# Side-chain changes in a nanobody against a DUF5640 protein

The target is a DUF5640 domain-containing protein from Bacilli.

Target sequence: MSCFAFFTIFLLTACGASTQDNLQSQKWNVVATNGEAYTASFGQDTITFTFAGISMGFSYSIDGDVLTMERQDSDEGPISFNIEKNSDEYTFTAQTEDVKDQYGDLTLSEAK

Starting nanobody binder, numbered sequentially along its chain: EVQLVESGGGLVQAGGSLRLSCVASGIGANVENVAWYRQPPGNERDWVATIFLGVELLADSVKGRFTVSRDNAKNTLYLQMNSLEPEDTATYYCWDYLSDIWGQGTLVTVSS

Computed backbone of the complex, before any changes:
């Protein structure tokens, strides 16, 4: 009679967890293709954009290479970007024309 | 180089209205990174109003009385000030926070 070893349950690791950790580790300078420039700070589930000392908050999640965010004080629909890392920068590319028109495509570089 | 010029200030009675203009000029000038500030006599400059990511943002002290709007074809940021109070007496400035350029200011005096 032969007995075989147990199957270990695989714990699923979200692909976006290491990207989210990197974004959370520091503040970012943002330059947008719509002409705006600001800073971004990533919390556990909230992004804060800061423009001239004024802050606007978004809830967010990352699933794979897609960031989805929603403005906390509005019934504006979800805002989605494709994430790409290039060296020490991130590029957030708007998924729709409406998002691109309002937010642009974003380049994030380390804030000092 | 961007230059900013405010206009529309003056003497007005409490309860009155004024509309201020901030015109950006120079190569590449726009008002997409421009905010309204004010400096009451003997005090620090305080943020008043801006448009960020297509959203009108107002300081609590002016909500419901002031509105901010933009005409990109004219490179102009407007501040509509209604129901003026003596506490609104200040020099009003616009600031391009990307280039760190201030306008010369326009004086608003609200008499009781």
């Amino acid at each position: 009679m032969s007995c075989f070893a147990f199957f270990t349950i695989f714990l699923l690791t979200a692909c976006g967890a290491s990207t989210q950790d990197n974004l959370q580790s520091q503040k970012w300078n943002v330059v947008a293709t719509n002409g705006e420039a600001y800073t971004a700070s990533f919390g556990q589930d909230t992004i804060t954009f800061t423009f001239a000392g004024i802050s606007m908050g978004f809830s967010y999640s990352i699933d794979g290479d897609v960031l989805t965010m929603e403005r906390q004080d509005s019934d504006e629909g979800p805002i989605s970007f494709n994430i790409e890392k290039n060296s020490d920068e991130y590029t957030f590319t708007a998924q729709t024309e409406d998002v691109k028109d309002q937010y642009g495509d974003l380049t994030l570089s380390e804030a000092k | 180089e961007v230059q900013l010029v405010e206009s529309g200030g003056g003497l007005v009675q409490a309860g009155g209205s004024l509309r201020l203009s901030c015109v950006a000029s120079g190569i590449g000038a726009n008002v997409e990174n421009v905010a309204w500030y004010r400096q009451p006599p003997g005090n620090e400059r305080d943020w008043v109003a801006t448009i960020f990511l297509g959203v009108e943002l107002l300081a609590d002290s002016v909500k419901g009385r002031f509105t901010v709007s933009r005409d990109n074809a004219k490179n102009t940021l407007y501040l509509q000030m209604n129901s003026l109070e003596p506490e609104d007496t200040a020099t009003y400035y616009c600031w391009d926070y990307l280039s760190d350029i201030w306008g010369q200011g326009t004086l608003v005096t609200v008499s009781s």

All structures and binding outcomes here are computed predictions, not laboratory measurements.

## 1. T50R, F52Y and L57V

In the binder's CDR2, T50 rests on target F51, F52 on target Y38, F49, F51 and M56, and L57 on target M56. Are T50R, F52Y and L57V predicted to hold the target more firmly than the starting design does?

No, far less firmly, so the start remains the working design. No reliable binding pose emerges. Arginine's charge may suit this nonpolar patch poorly, but its effect is not isolated.

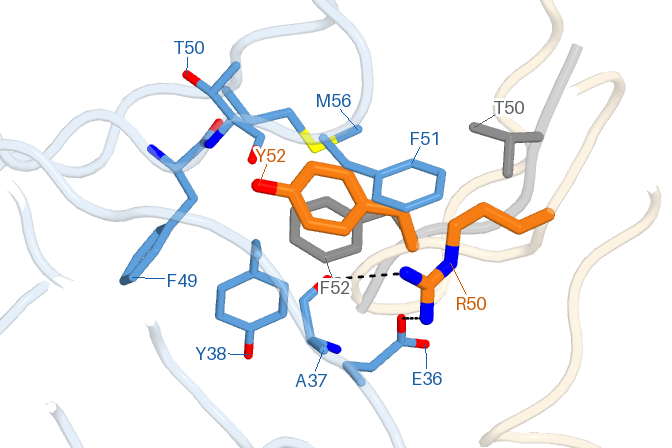
F52Y and T50R near target Y38, F49, F51 and M56, with old side chains gray, new ones orange and target residues blue. In every panel, a dashed line is a polar contact in that particular model; some don't hold up in repeat predictions, and the text doesn't count them.

## 2. N33S, L53G and Y97Q

Binder N33 (CDR1) hydrogen-bonds to the backbone of target G35 and A37, and Y97 (CDR3) to that of A37. Binder L53 (CDR2) nestles among target Y38, F49, M56, F58 and Y103. Does the N33S, L53G, Y97Q variant enhance predicted binding?

No, it greatly reduces it, and the binder's placement becomes uncertain. Glycine probably leaves leucine's hydrophobic pocket empty, though the other changes may contribute.

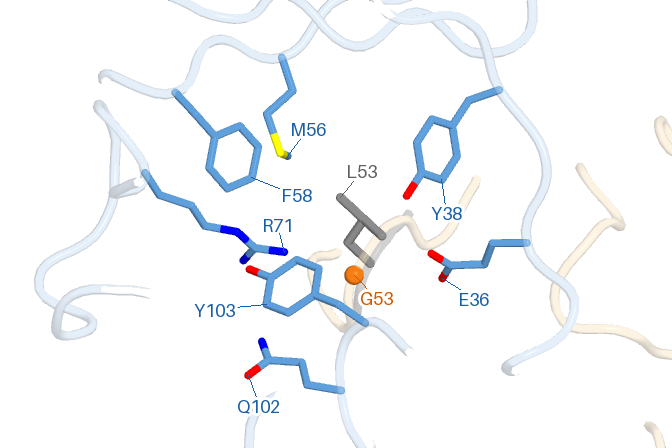
L53G beside target Y38, M56, F58 and Y103.

## 3. F52Y, L53E and Y97H

Binder F52 and L53 share target Y38, F49 and M56, while Y97 lies against target A37, F51 and A52. Would you estimate that F52Y, L53E and Y97H strengthen, weaken or preserve binding?

They weaken it severely, by this prediction. The new contacts cannot be assigned, but burying a glutamate among aromatic rings would plausibly be costly.

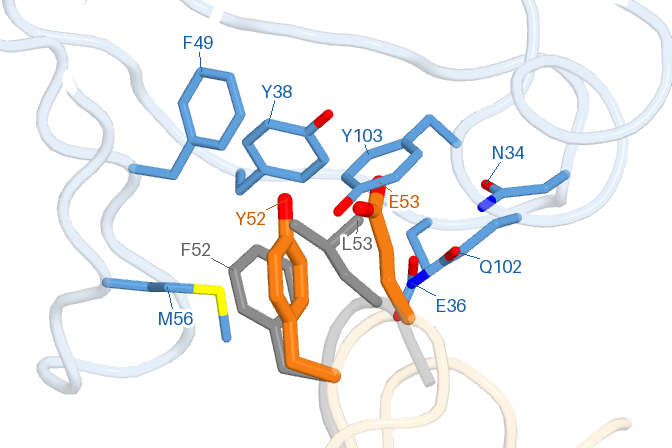
F52Y and L53E, overlaid on the working design's pose, near target Y38, F49, M56 and Y103.

## 4. N33Y, L53M and V55D

Binder N33 bonds to the target backbone, L53 fills the aromatic pocket, and V55 in CDR2 touches target M56 and R71. Do N33Y, L53M and V55D weaken predicted binding?

Yes, they do. Y33 touches target A37 but makes neither hydrogen bond. M53 stays in the pocket and D55 forms a salt bridge with target R71, yet both lose target M56. The new charge pair apparently cannot offset these losses.

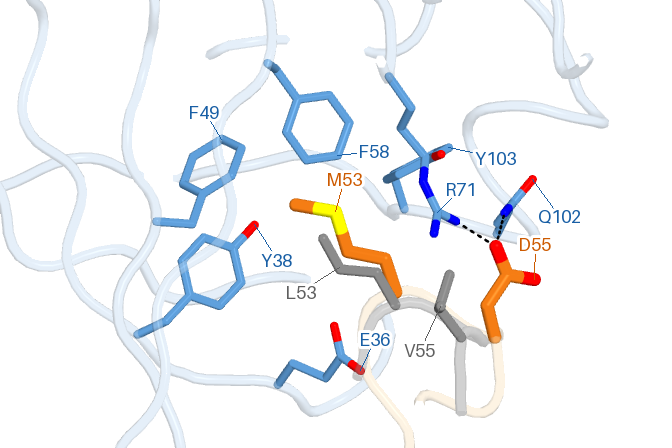
L53M and V55D with target Y38, F49, F58, R71 and Y103.

## 5. E32D, N33V and L53D

Binder E32 in CDR1 only grazes target N34, G35, E36 and F51. N33 bonds to the target backbone, and L53 occupies the pocket. Are E32D, N33V and L53D expected to grip the target more firmly than the working design does?

No, much less firmly, and no dependable complex is modelled. Valine cannot make asparagine's side-chain hydrogen bonds, and aspartate brings charge to a nonpolar site. Either could explain the drop.

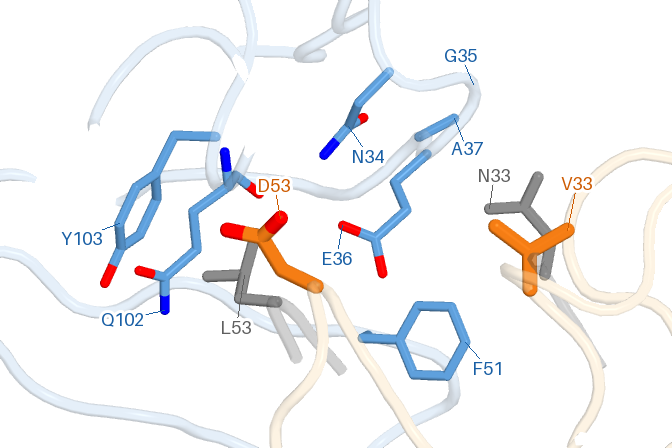
L53D and N33V, overlaid on the working design's pose, near target G35, E36, A37 and Y103.

## 6. E32A

Binder E32 carries a negative charge while brushing the target stretch from N34 to E36. Does the E32A variant enhance predicted binding?

Yes, it enhances it, and E32A enters the working design. A32 settles against target G35 and E36. The small side chain probably fits more closely, and it may also relieve repulsion from E36.

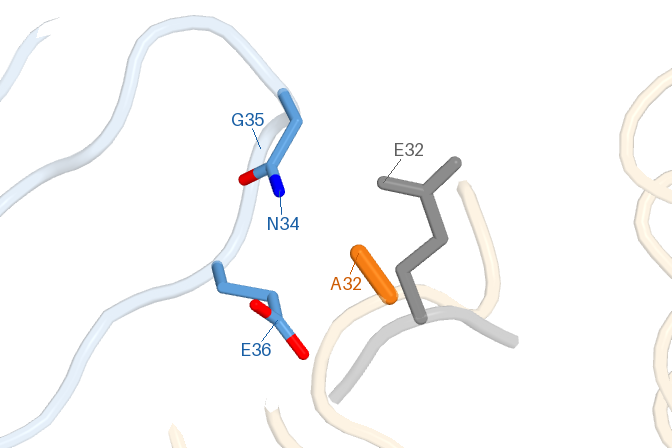
E32A beside target N34, G35 and E36.

## 7. N33Y

Besides bonding to the backbone of target G35 and A37, binder N33 contacts target E36 and F51. What is your estimate: does N33Y strengthen, weaken or preserve binding?

It sharply weakens predicted binding, leaving no trustworthy pose. A rigid ring probably cannot reproduce asparagine's backbone bonds, which agrees with their absence in variant 4.

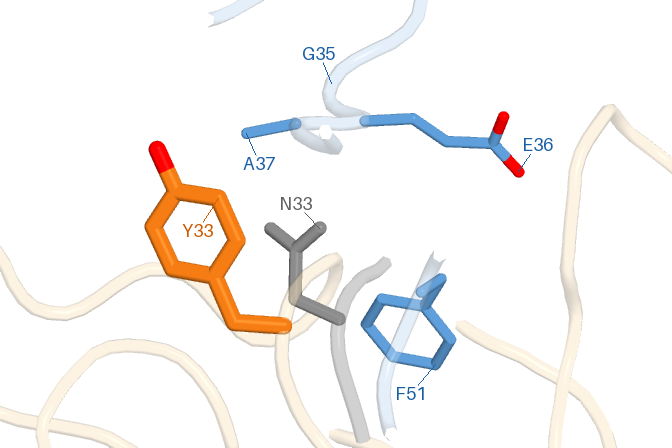
N33Y with target G35, E36, A37 and F51.

## 8. L57G

Binder L57 leans on target M56. Does removing its side chain with L57G weaken binding?

No, predicted binding looks unaffected, and the working design keeps leucine. G57 merely skims target I54. Binder A35, W47 and T50 gain contacts with target F51, G53 and I54 respectively, while binder A32 and N33 lose some packing. These shifts may balance out.

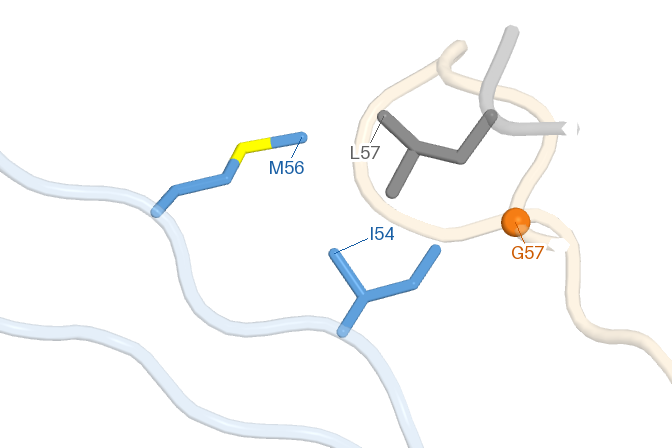
L57G near target I54 and M56.

## 9. A32L, L53P and Y97I

Binder A32 meets target G35 and E36, and Y97 meets target F51 and A52. L53 fills its pocket while its backbone bonds to target E36 and Q102. Do A32L, L53P and Y97I give a firmer predicted hold?

No, a far looser one, with the binding arrangement unresolved. Proline lacks a backbone NH and restricts loop shape, so it may disrupt CDR2, although it is not tested alone.

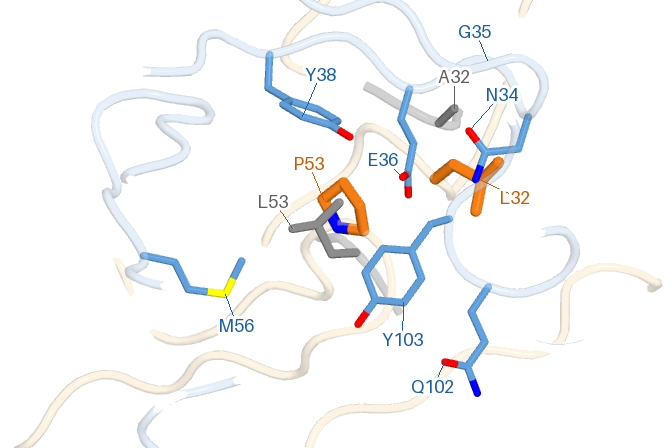
L53P and A32L near target G35, E36, Y38 and Q102.

## 10. F52W, L53F and G54P

Binder F52 and L53 press into the hydrophobic patch around target Y38, F49 and M56, while neighbouring G54 scarcely reaches target E36. Does the F52W, L53F, G54P variant enhance modelled binding?

No, it reduces it drastically, and the binder finds no convincing position. Two larger side chains and a proline may crowd and distort the loop.

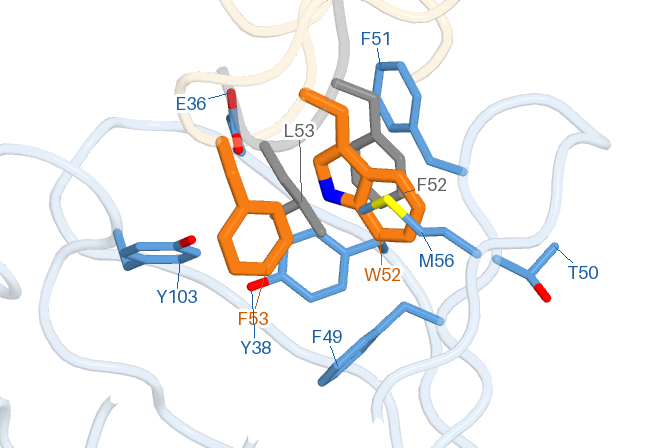
L53F and F52W among target Y38, F49, F51 and M56.

## 11. N33S, V34A and Y97E

Binder N33 bonds to target G35 and A37, V34 in CDR1 grazes target F51, and Y97 covers target F51 and A52. Would you expect N33S, V34A and Y97E to strengthen, weaken or preserve binding?

They weaken it, by this computed estimate. A34 still grazes target F51, and E97 touches that ring and bonds to the backbone of target A52. However, S33 makes neither of asparagine's bonds, perhaps because it is too short, and binder L53 loses its bond to target Q102.

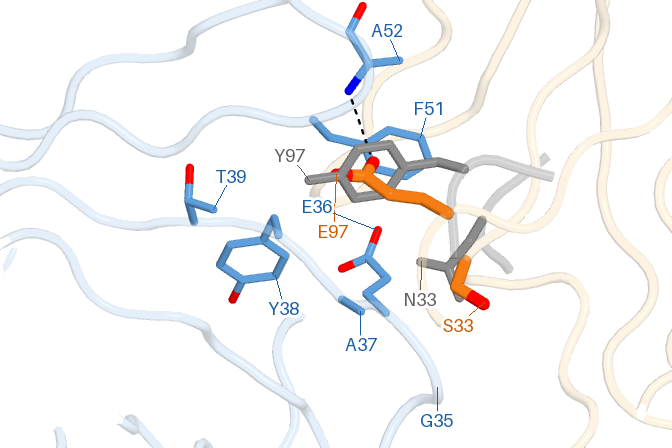
Y97E and N33S with target G35, A37, F51 and A52.

## 12. F52Y, G54N and Y97F

Binder F52 contacts target Y38, F49, F51 and M56. G54 brushes target E36, and Y97 rests on target F51 and A52. Do F52Y, G54N and Y97F weaken predicted binding?

No, they strengthen it, and all are carried forward. Y52 gives up target F49 and M56 but bonds to the backbone of target A37. N54 hydrogen-bonds to target R71 and Q102 and touches Y103, while F97 keeps tyrosine's contacts. The added bonds may help, but no single change can be credited.

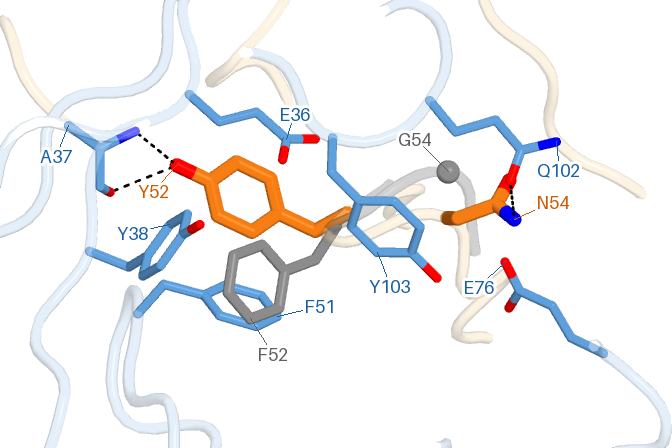
F52Y and G54N near target A37, Y38, Q102 and Y103.

## 13. N30S, N33R and Y52F

In the binder's CDR1, N30 skims target G35 and N33 bonds to target G35 and A37. Binder Y52 also bonds to A37 and touches target E36, Y38 and F51. Are N30S, N33R and Y52F predicted to leave the target bound more firmly?

Yes, more firmly, and this becomes the working design. S30 sits against target G35, while R33 keeps the G35 backbone bond and lies along target E36 and A37. F52 regains target F49 and M56. Better packing may outweigh the bonds lost at binder positions 33, 52 and 54, and arginine's charge may suit the acidic E36.

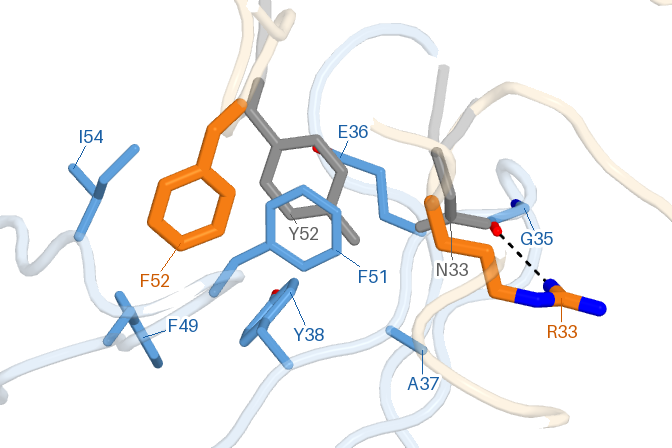
Y52F and N33R with target G35, E36, A37, Y38 and F49.

## 14. F52Y, N54V and L57F

Binder F52 contacts target Y38, F49, T50, F51 and M56. N54 bonds to the backbone of target Q102, and L57 touches target I54 and M56. Does the F52Y, N54V, L57F variant enhance predicted binding?

No, it reduces it greatly. Y52 bonds to the backbone of target F49 and I54 but leaves M56. V54 trades the Q102 bond for contact with target Y103, F57 keeps leucine's partners, and binder L53 loses target F58. The loop may be seated less well. Given variant 12, tyrosine's effect seems to depend on its neighbours.

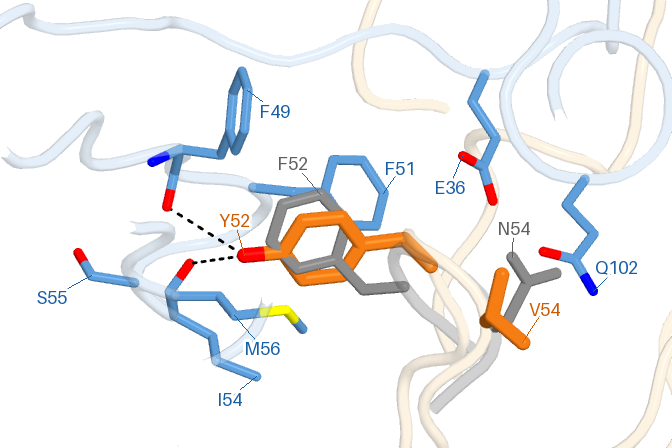
F52Y and N54V near target F49, I54, M56 and Q102.

## 15. N54G, L57F and F97R

Binder N54 bonds to target Q102, L57 meets target I54 and M56, and F97 lies on target A37, Y38 and F51. By your estimate, do N54G, L57F and F97R strengthen, weaken or preserve binding?

They strengthen it in the prediction, and all join the working design. G54 has no lasting contact, and F57 keeps the same partners. R97 retains the ring's packing and adds hydrogen bonds to target N29 and T39. Its long stem and polar tip plausibly help, though the change is not isolated.

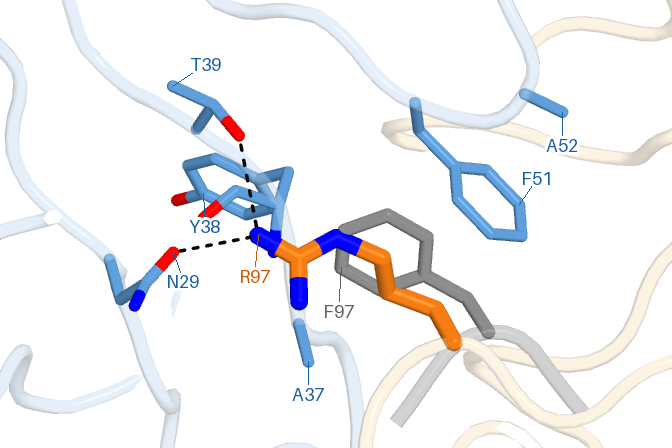
F97R with target N29, A37, Y38, T39 and F51.

## 16. A32N, R33N and R97Y

Binder A32 touches target G35 and E36, R33 runs along target G35 to A37, and R97 bonds to target N29 and T39. Do A32N, R33N and R97Y weaken predicted binding?

Yes, by a large margin. N32 bonds to the backbone of target N34, and N33 to that of target G35 and A37. Y97 rests on target F51 and A52 without bonding to N29 or T39. Losing the arginines' reach and charge is a likely cause.

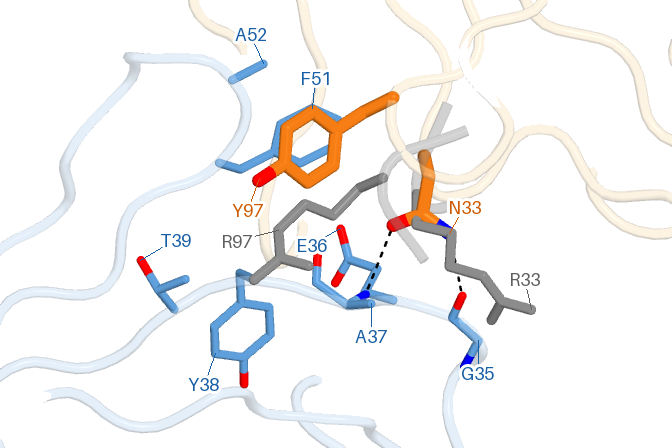
R97Y and R33N near target G35, A37, T39 and F51.

## 17. A32S, T50S and V55I

Binder A32 contacts target G35 and E36, binder T50 touches target F51, and V55 now only brushes target M56 and R71. Are A32S, T50S and V55I expected to hold the target more firmly?

No, less firmly. Both serines keep the old contacts, and I55 reaches target M56. Elsewhere, binder L53 loses target Y38 and binder W95 loses target F51, so the cost may come indirectly from looser packing on these rings.

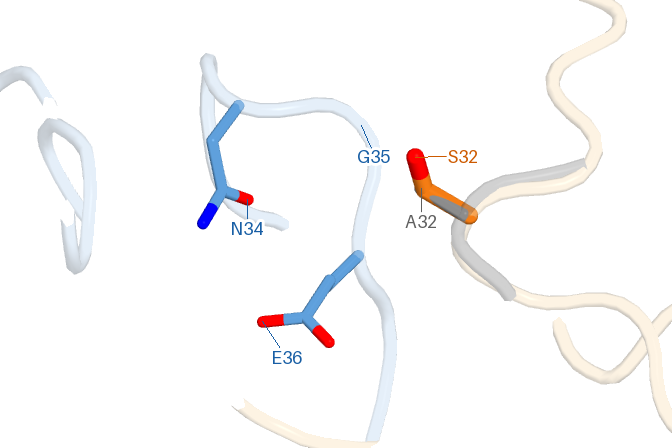
A32S beside target N34, G35 and E36.

## 18. A32N

The methyl group of binder A32 lies by target G35 and E36. Does the A32N variant enhance predicted binding?

No, it is essentially unaltered, and alanine stays. N32 keeps both contacts and bonds to the backbone of target N34, perhaps merely replacing a bond to water. This suggests that the loss in variant 16 comes from replacing one or both arginines.

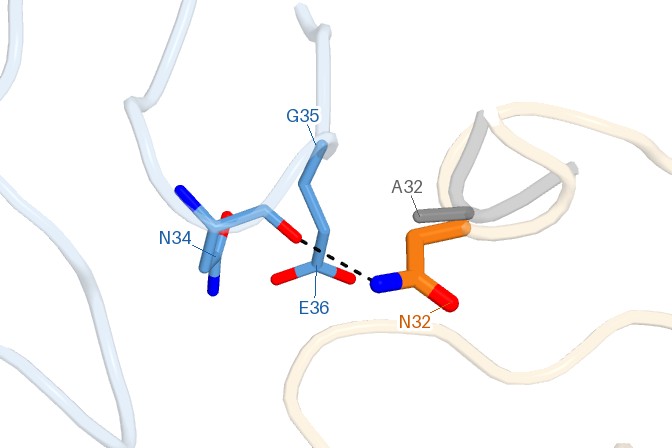
A32N beside target N34, G35 and E36.

## What this target wants from a binder

The best design overall is variant 15, predicted to bind far better than the start, with a confidently modelled interface. It carries N30S, E32A, N33R, L57F and Y97R.

Final sequence: EVQLVESGGGLVQAGGSLRLSCVASGIGASVARVAWYRQPPGNERDWVATIFLGVEFLADSVKGRFTVSRDNAKNTLYLQMNSLEPEDTATYYCWDRLSDIWGQGTLVTVSS

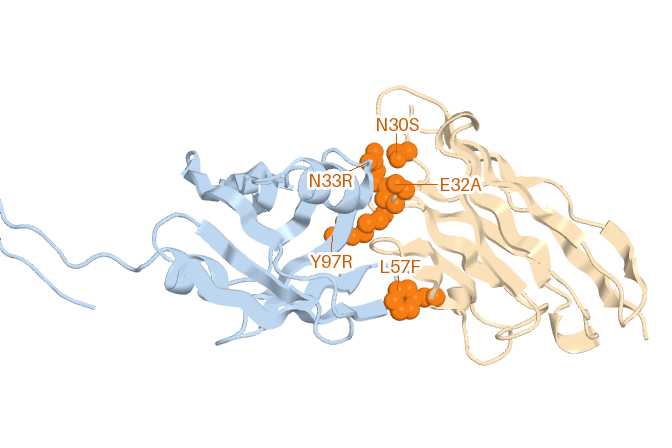
The final complex, with the target pale blue, the binder pale orange and side chains that differ from the start as orange spheres.

The predictions favor a hydrophobic centre, with binder F52 and L53 covering target Y38, F49, F51, M56, F58 and Y103. Binder A35, T50 and W95 surround target F51, while W47 and F57 meet target I54. Position 57 appears tolerant, since even glycine is accepted there.

Around that centre, they favor an uncharged residue such as alanine at binder position 32 and a side chain at 33 that can bond to the backbone of target G35. Arginines at 33 and 97 give the best combination seen, each pairing packing with hydrogen bonds.

They disfavor tyrosine at 33, and tyrosine at 52 succeeds in only one setting. Every variant replacing L53 fares worse, least so with methionine, although each carries other changes too. Charge, proline or extra bulk in that pocket therefore looks best avoided.